The target was the chaperone for tail fiber formation from Marfavirus, or possibly one domain of it. Its site comprised a stretch of helix and the loop that follows. The binder was a nanobody of 119 residues, numbered sequentially along the chain, as was the target. All structures and binding outcomes here were computed predictions, and none was measured in an assay.

Target sequence: MSQDIINALKVRVFDLSEVVQASQDRIKELEAVLGELVQILPVKAKEDGSYELAAIVEAAKSVVLAGDAEDEAEAEAEVEG

Starting nanobody: EVQLLESGGGLVQPGGSLRLSCAASGRTDGILAMAWFRQAPGKERELVSEISSRGTTTYADSVKGRFTISRDNSKNTLYLQMNSLKPEDTAVYYCNAILSELNQLRTYWGQGTLVTVSS

Predicted complex (target, then binder):
């Protein structure tokens, strides 16, 4: 009985480890998109060089709402309107 | 964490060409995207060109057709080929990299290299 439980737990740990790896791979894909966006949009980094995800959304909103061109034009980030 | 070192700036006549390099060292395996920015005196820093980890590229309208970004992964080096240079291209050019560190996005900047386009 205890050996059967140990073996079942080993299988479960292996399965969970694969889920974690797949989740980490998906996070990397999402971060690649976000990394592109923070270079294109006027997103401000924190003092330590990291980004708040909400700041990316706020930068995108500011580009859309600045349609009368009071801000300097952002290449690639311009929205037709 | 990475260190970025730019080179290749200088004085060039209008219509001339320069090739900028940015050597990346340190933990380069987490680089998500790299870009060139520039800052002219009295102006805000602006994106010139970006290249993603997948190799897709973006260019500012003012440089499209004249500048080409590329990356040599074997040397961890970002390049900017600048052709048909104009006086308005005069600026300090900065290499920028976005990294994934501990599941956070972090930005890193080089020291900059000066490009002066003047006769």
């Amino acid at each position: 009985m205890s050996q059967d439980i140990i073996n079942a737990l080993k299988v479960r740990v292996f399965d969970l480890s694969e889920v974690v790896q797949a989740s980490q791979d998906r996070i990397k894909e999402l971060e690649a998109v976000l990394g592109e966006l923070v270079q294109i949009l006027p997103v401000k980094a924190k003092e330590d060089g990291s980004y708040e995800l909400a700041a990316i959304v706020e930068a995108a909103k500011s580009v859309v709402l600045a349609g009368d061109a009071e801000d300097e034009a952002e290449a690639e980030a311009e929205v037709e309107g | 964490e990475v260190q970025l070192l730019e080179s290749g700036g200088g004085l060039v006549q209008p219509g001339g060409s320069l090739r900028l390099s940015c050597a990346a060292s340190g933990r380069t395996d987490g680089i998500l995207a790299m870009a060139w920015f520039r800052q002219a005196p009295g102006k805000e820093r602006e994106l010139v060109s970006e290249i993603s980890s997948r190799g897709t590229t973006t260019y500012a309208d003012s440089v499209k057709g004249r500048f080409t970004i590329s990356r040599d992964n074997s040397k961890n080096t970002l390049y900017l080929q600048m052709n048909s240079l104009k006086p308005e291209d005069t600026a300090v050019y900065y290499c920028n990299a976005i990294l994934s560190e501990l599941n956070q996005l972090r930005t890193y900047w080089g020291q900059g290299t000066l490009v002066t386009v003047s006769s």

On the target, the helical part of the site ran from Lys28 to Ile40 and the loop part from Ala45 to Tyr51. The nanobody met it with all three binding loops (CDR1, CDR2 and CDR3) and the framework residues Phe37 and Leu47. Each mutant was compared with the parent sequence, meaning the best design up to that point.

Glycine in place of Asn103, in CDR3, had a favorable effect on predicted binding. The asparagine had only grazed target Ile27 and Glu31, and the glycine remained marginally near Glu31. Elsewhere, binder Thr56 lost its hydrogen bond to target Glu36. These contacts did not explain the gain, though glycine may have allowed the loop an easier turn. This mutant became the parent sequence.

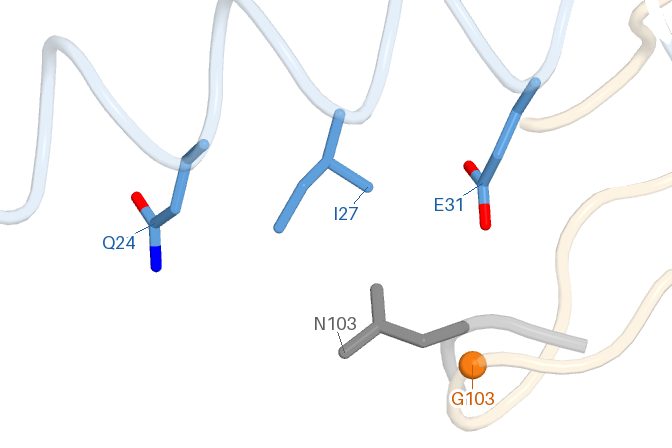
Glycine in place of Asn103 near target Gln24, Ile27 and Glu31, with the old side chain gray, the new residue orange and the target's residues blue. In every panel, a dashed line is a polar contact in that particular model; only those that persist from model to model count as bonds in the text.

With serine in place of Thr58 in CDR2 and proline in place of Leu105 in CDR3, the predicted hold on the target loosened sharply. No reliable complex emerged. Thr58 had lain at the fringe of target Glu36 and Ile40, whereas Leu105 had rested against target Glu31, Leu34 and Tyr51 and formed a main-chain hydrogen bond with Tyr51. Proline lacks an amide hydrogen and restricts the backbone, so it was a plausible cause, but the two mutations were not separated. Neither was kept.

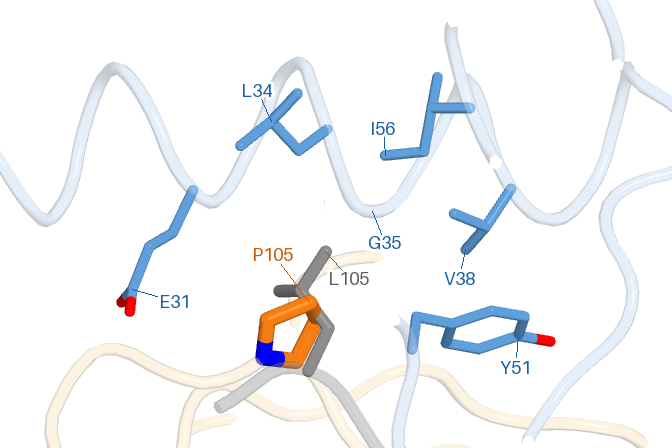
Proline in place of Leu105, laid onto the parent's pose, with target Glu31, Leu34, Gly35, Val38, Tyr51 and Ile56.

The mutant with proline in place of Met34, in CDR1, was predicted to perform far worse than the parent sequence. It could not be placed on the target with confidence. Met34 had made only slight contact with target Gln39, so the damage more likely came from distorting the backbone next to binder Ala35, which sat against that glutamine.

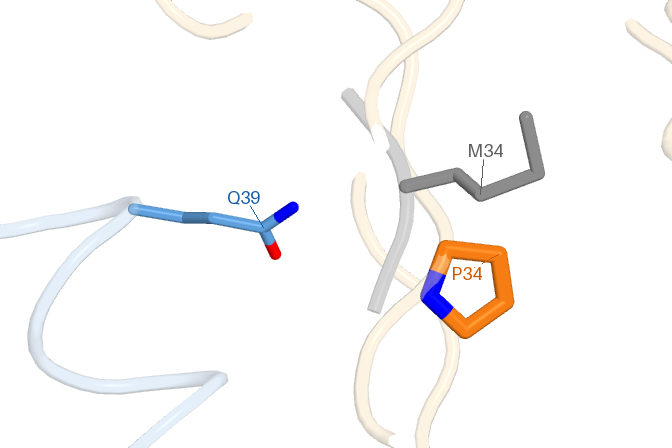
Proline in place of Met34, with target Gln39.

Arginine in place of Ala35, in CDR1, had a strongly unfavorable effect on computed binding. The alanine's methyl group had fitted against target Gln39, and the mutant had no dependable binding position. A long, charged side chain probably found too little room there. Alanine stayed.

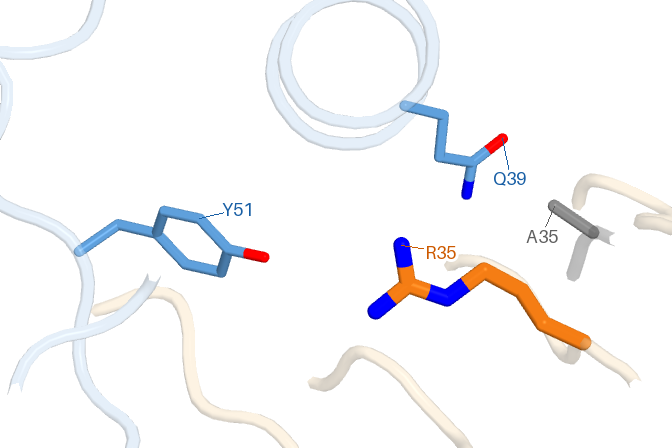
Arginine in place of Ala35, with target Gln39 and Tyr51.

With leucine in place of Asn96, in CDR3, the modelled grip weakened greatly. The asparagine had hydrogen-bonded to target Gln39. Leucine is similar in size, but its side chain can neither donate nor accept a hydrogen bond. The absence of a credible complex suggested that Gln39 needed its polar partner, and the mutation was dropped.

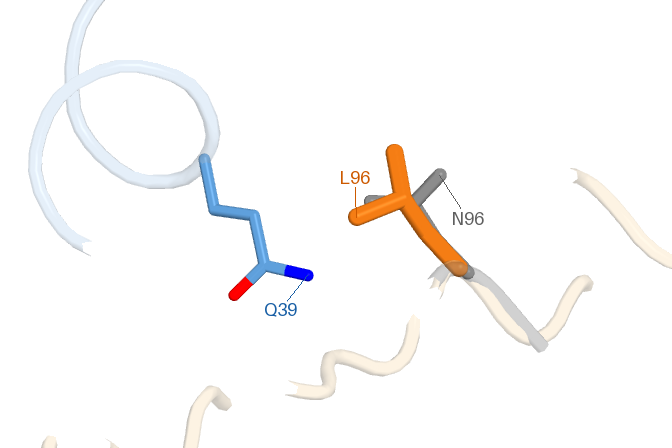
Leucine in place of Asn96, laid onto the parent's pose, with target Gln39.

The mutant carrying glutamine in place of Leu105 fared far worse than the parent sequence in predicted binding. Its position on the target was left uncertain. Unlike proline, glutamine could in principle have preserved the main-chain bond to target Tyr51. The result therefore pointed to the leucine side chain itself, whose hydrocarbon surface suited target Leu34 and the Tyr51 ring better than a polar amide would.

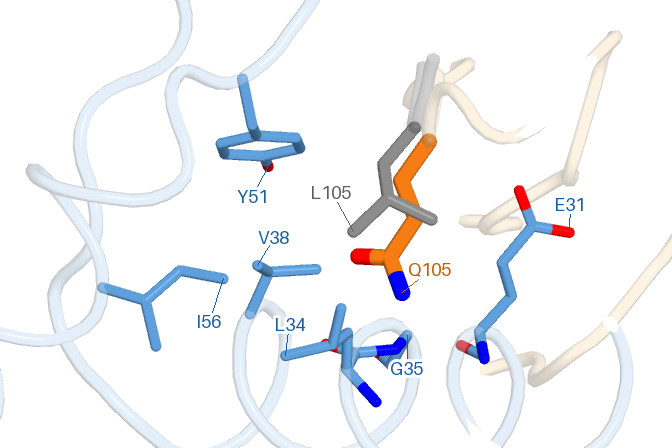
Glutamine in place of Leu105, laid onto the parent's pose, with target Glu31, Leu34, Gly35, Val38, Tyr51 and Ile56.

Threonine in place of Ile98, in CDR3, was highly unfavorable for predicted binding. The isoleucine had covered target Gly35, Val38 and Gln39, where the glycine's lack of a side chain leaves the helix surface open. Threonine keeps the branched shape but is shorter and carries a hydroxyl, so it presumably filled that space poorly. No convincing complex formed, and isoleucine was retained.

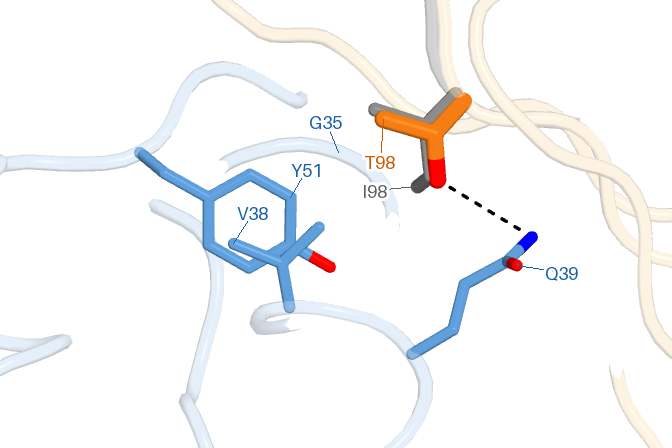
Threonine in place of Ile98, with target Gly35, Val38, Gln39 and Tyr51.

With lysine in place of Thr58, the computed hold on the target slackened drastically. The mutant settled into no trustworthy arrangement, although a positive charge might have seemed a good match for nearby target Glu36. Threonine's faint contacts with target Glu36 and Ile40 did not account for so large a loss. Lysine may have been too long for the space, and it was not kept.

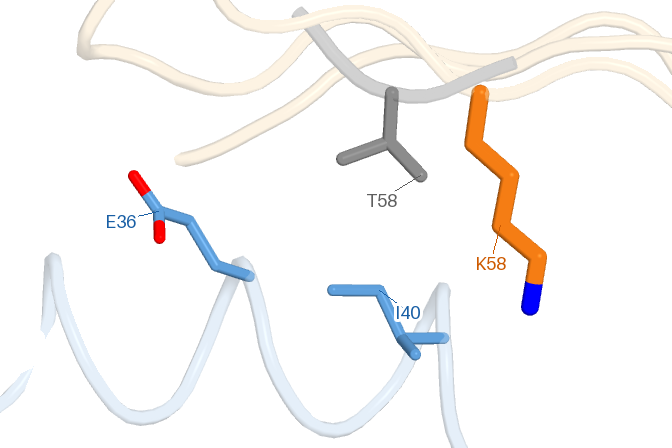
Lysine in place of Thr58, with target Glu36 and Ile40.

The mutant with arginine in place of Leu32, in CDR1, was predicted to outperform the parent sequence. Leucine had lain against target Glu31, Ala32 and Gly35. Arginine instead lay along Lys28 and Glu31 and formed a salt bridge with Glu31, a charge pairing that leucine could not offer and a likely source of the gain. Binder Ala33 now met target Gly35 and binder Thr56 regained its hydrogen bond to target Glu36, while binder Leu105 lost its packing against target Tyr51. Arg32 joined Gly103 in the parent sequence.

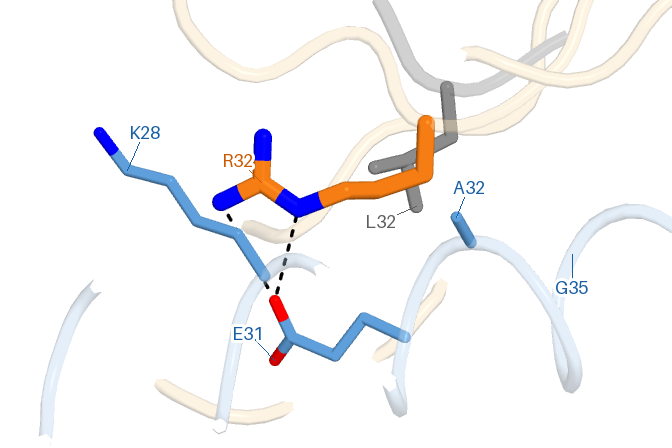
Arginine in place of Leu32, with target Lys28, Glu31, Ala32 and Gly35.

Arginine in place of Ser52 in CDR2, together with isoleucine in place of Thr107 in CDR3, had a severely unfavorable predicted effect. The double mutant could not be docked reliably. Ser52 had just skimmed target Ala32 and Glu36, while Thr107 had leaned on target Gly49 and Tyr51, with a main-chain hydrogen bond to Gly49. Arginine could have crowded the helix, or isoleucine disturbed the loop contact. The causes could not be told apart, and both mutations were discarded.

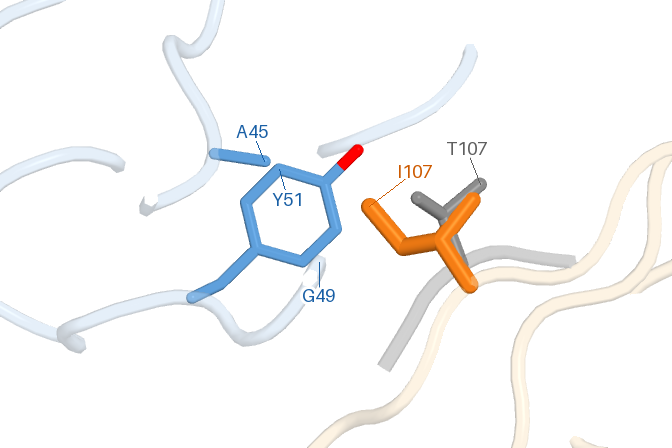
Isoleucine in place of Thr107, laid onto the parent's pose, with target Ala45, Gly49 and Tyr51.

With threonine in place of Ile98, now on the parent sequence containing Arg32, the predicted hold again loosened greatly. Isoleucine had still been covering target Gly35, Val38 and Gln39, and without it no clear binding position was found. The added salt bridge apparently could not compensate for a smaller, more polar residue at this spot.

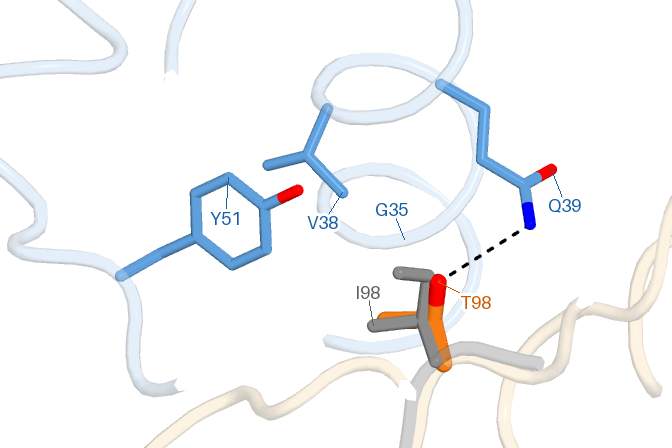
Threonine in place of Ile98 in the Arg32 background, with target Gly35, Val38, Gln39 and Tyr51.

The mutant bearing methionine in place of Ser52 performed worse than the parent sequence in modelled binding. Where serine had scarcely reached target Ala32 and Glu36, methionine pressed against Glu36, and binder Thr56 lost its hydrogen bond to that glutamate. A nonpolar contact with an acidic residue seemed a poor exchange for the bond. Serine stayed.

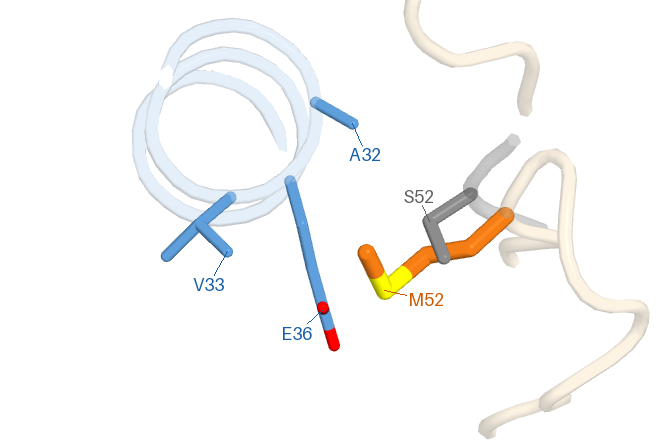
Methionine in place of Ser52, with target Ala32, Val33 and Glu36.

Histidine in place of Asn96 had a very unfavorable effect on predicted binding. No secure complex was obtained, even though histidine can form hydrogen bonds. Taken with the leucine mutant, this suggested that polarity alone was insufficient, and that target Gln39 required the reach and geometry of the asparagine amide.

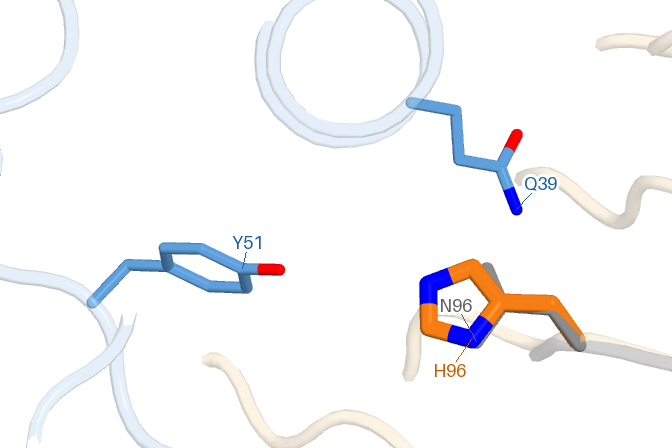
Histidine in place of Asn96, laid onto the parent's pose, with target Gln39 and Tyr51.

With arginine in place of Thr107, the computed hold was essentially unchanged. The threonine's contact and main-chain bond with target Gly49 disappeared. Arginine still rested on target Tyr51, and it hydrogen-bonded to Gln39, Tyr51 and the backbone of Val38. The gains and losses appeared to cancel, perhaps partly because fixing a long, flexible side chain has a cost. The parent sequence kept threonine.

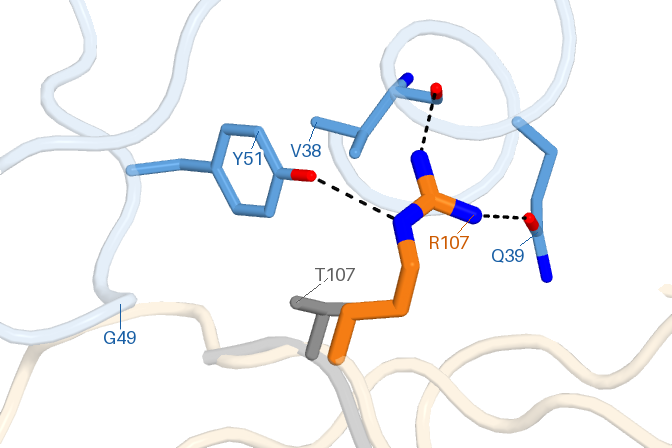
Arginine in place of Thr107, with target Val38, Gln39, Gly49 and Tyr51.

The mutant with glycine in place of Glu50 and isoleucine in place of Arg54, both in CDR2, was predicted to do better than the parent sequence. Glu50 had touched target Glu36 and Ile40, putting its negative charge close to that of Glu36, whereas glycine made no lasting contact. Arg54 had hardly reached target Val33, while isoleucine settled against Glu29 and Ala32. Binder Thr58 also gained a hydrogen bond to target Glu36 and contact with Ile40. Relief of charge repulsion and added nonpolar packing were both plausible causes, and neither was tested alone. Both mutations entered the parent sequence.

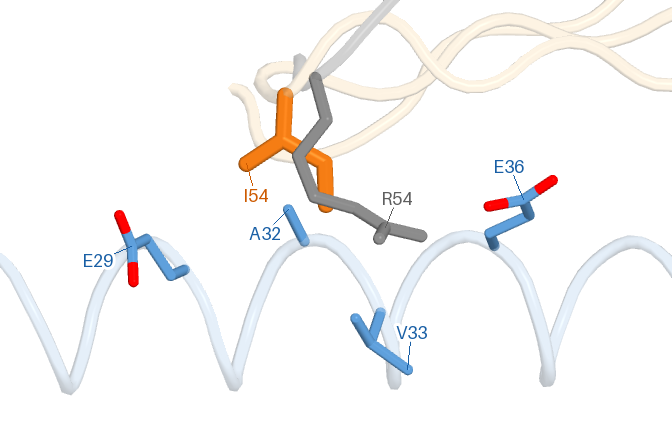
Isoleucine in place of Arg54, with target Glu29, Ala32, Val33 and Glu36.

Threonine in place of Ala35 was strongly unfavorable for modelled binding. It formed a hydrogen bond to target Gln39, but binder Leu47 and Thr58 both lost contact with target Ile40. As with arginine at this position, extra bulk was the likely problem, here perhaps easing the end of the helix away from the nanobody. The mutation was set aside.

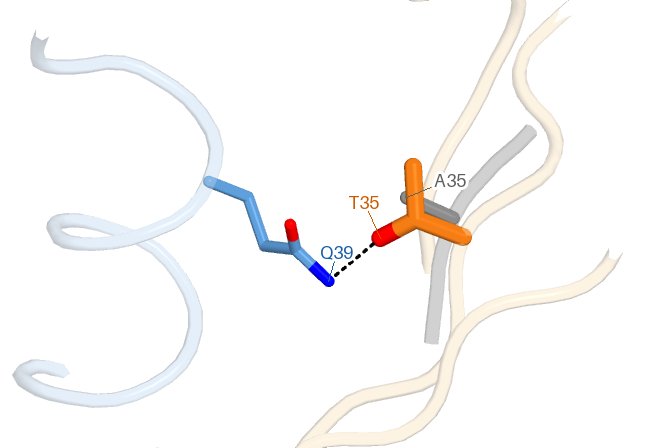
Threonine in place of Ala35, with target Gln39.

With leucine in place of Ser53, in CDR2, the predicted hold stayed about the same. Both residues only brushed target Lys28 and Ala32, so the larger side chain seemed to find no surface to bury. Serine was retained.

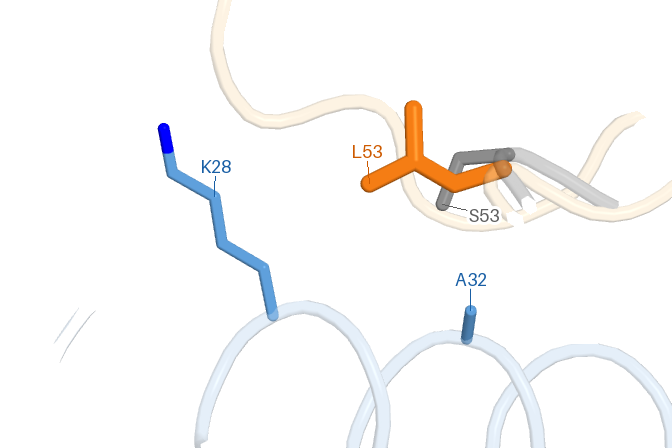
Leucine in place of Ser53, with target Lys28 and Ala32.

The mutant with histidine in place of Ile54 and serine in place of Asn96 fell far below the parent sequence in predicted binding. It yielded no dependable complex. Ile54 had rested on target Glu29 and Ala32, and Asn96 had bonded to target Gln39. A serine too short to reach Gln39 would fit the earlier results at position 96, but the histidine's share of the loss remained unknown. Neither mutation was carried forward.

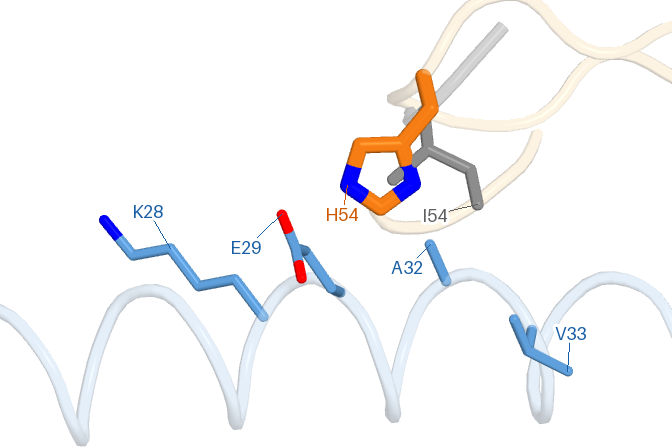
Histidine in place of Ile54, laid onto the parent's pose, with target Lys28, Glu29, Ala32 and Val33.

Threonine in place of Ser100, in CDR3, had a strongly unfavorable effect on computed binding. Serine had hydrogen-bonded to target Glu31. Threonine lost that bond and only grazed target Arg12, well outside the site, while binder Leu105 also lost contact with Glu31. This suggested that the binder had shifted, possibly because the added methyl group did not fit. Serine stayed.

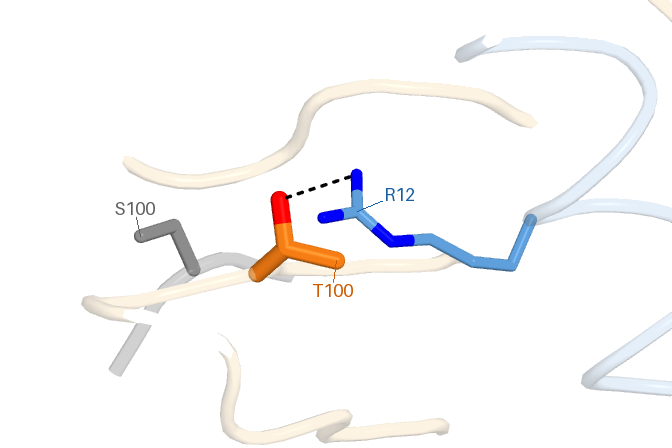
Threonine in place of Ser100, with the parent laid onto the mutant's pose and target Arg12 drawn.

The best design overall carried arginine in place of Leu32, glycine in place of Glu50, isoleucine in place of Arg54 and glycine in place of Asn103. It was predicted to bind far better than the starting nanobody, and its modelled interface was moderately confident.

Final nanobody: EVQLLESGGGLVQPGGSLRLSCAASGRTDGIRAMAWFRQAPGKERELVSGISSIGTTTYADSVKGRFTISRDNSKNTLYLQMNSLKPEDTAVYYCNAILSELGQLRTYWGQGTLVTVSS

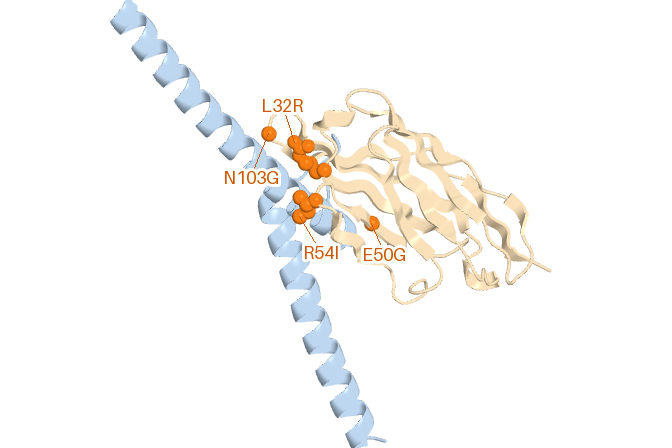
The whole final complex, with the target pale blue, the binder pale orange and the side chains that differ from the start as orange spheres.

For this target, the predictions favored a close fit around its Gln39, with a small alanine at binder position 35, an asparagine amide at 96 and a hydrophobic isoleucine at 98. Target Glu31 was best served by a salt bridge from Arg32 and a hydrogen bond from Ser100. Leucine at 105 covered target Leu34, and the main chain at 105 and 107 paired with target Tyr51 and Gly49. Around target Glu36, the favored arrangement had hydrogen-bonding threonines at 56 and 58 and a small residue at 52. Glycine at 50 and isoleucine at 54 were favored as a pair, and glycine at 103 for reasons the contacts left unclear. Leucine at 53 and arginine at 107 were tolerated without predicted benefit.

The predictions disfavored added bulk at binder positions 35, 52, 58 and 100, polar replacements at 98 and 105, the substitutions tried at 96, and proline at 34. An acidic side chain facing target Glu36 was probably also best avoided. New hydrogen bonds brought no predicted gain when they came at the expense of existing contacts.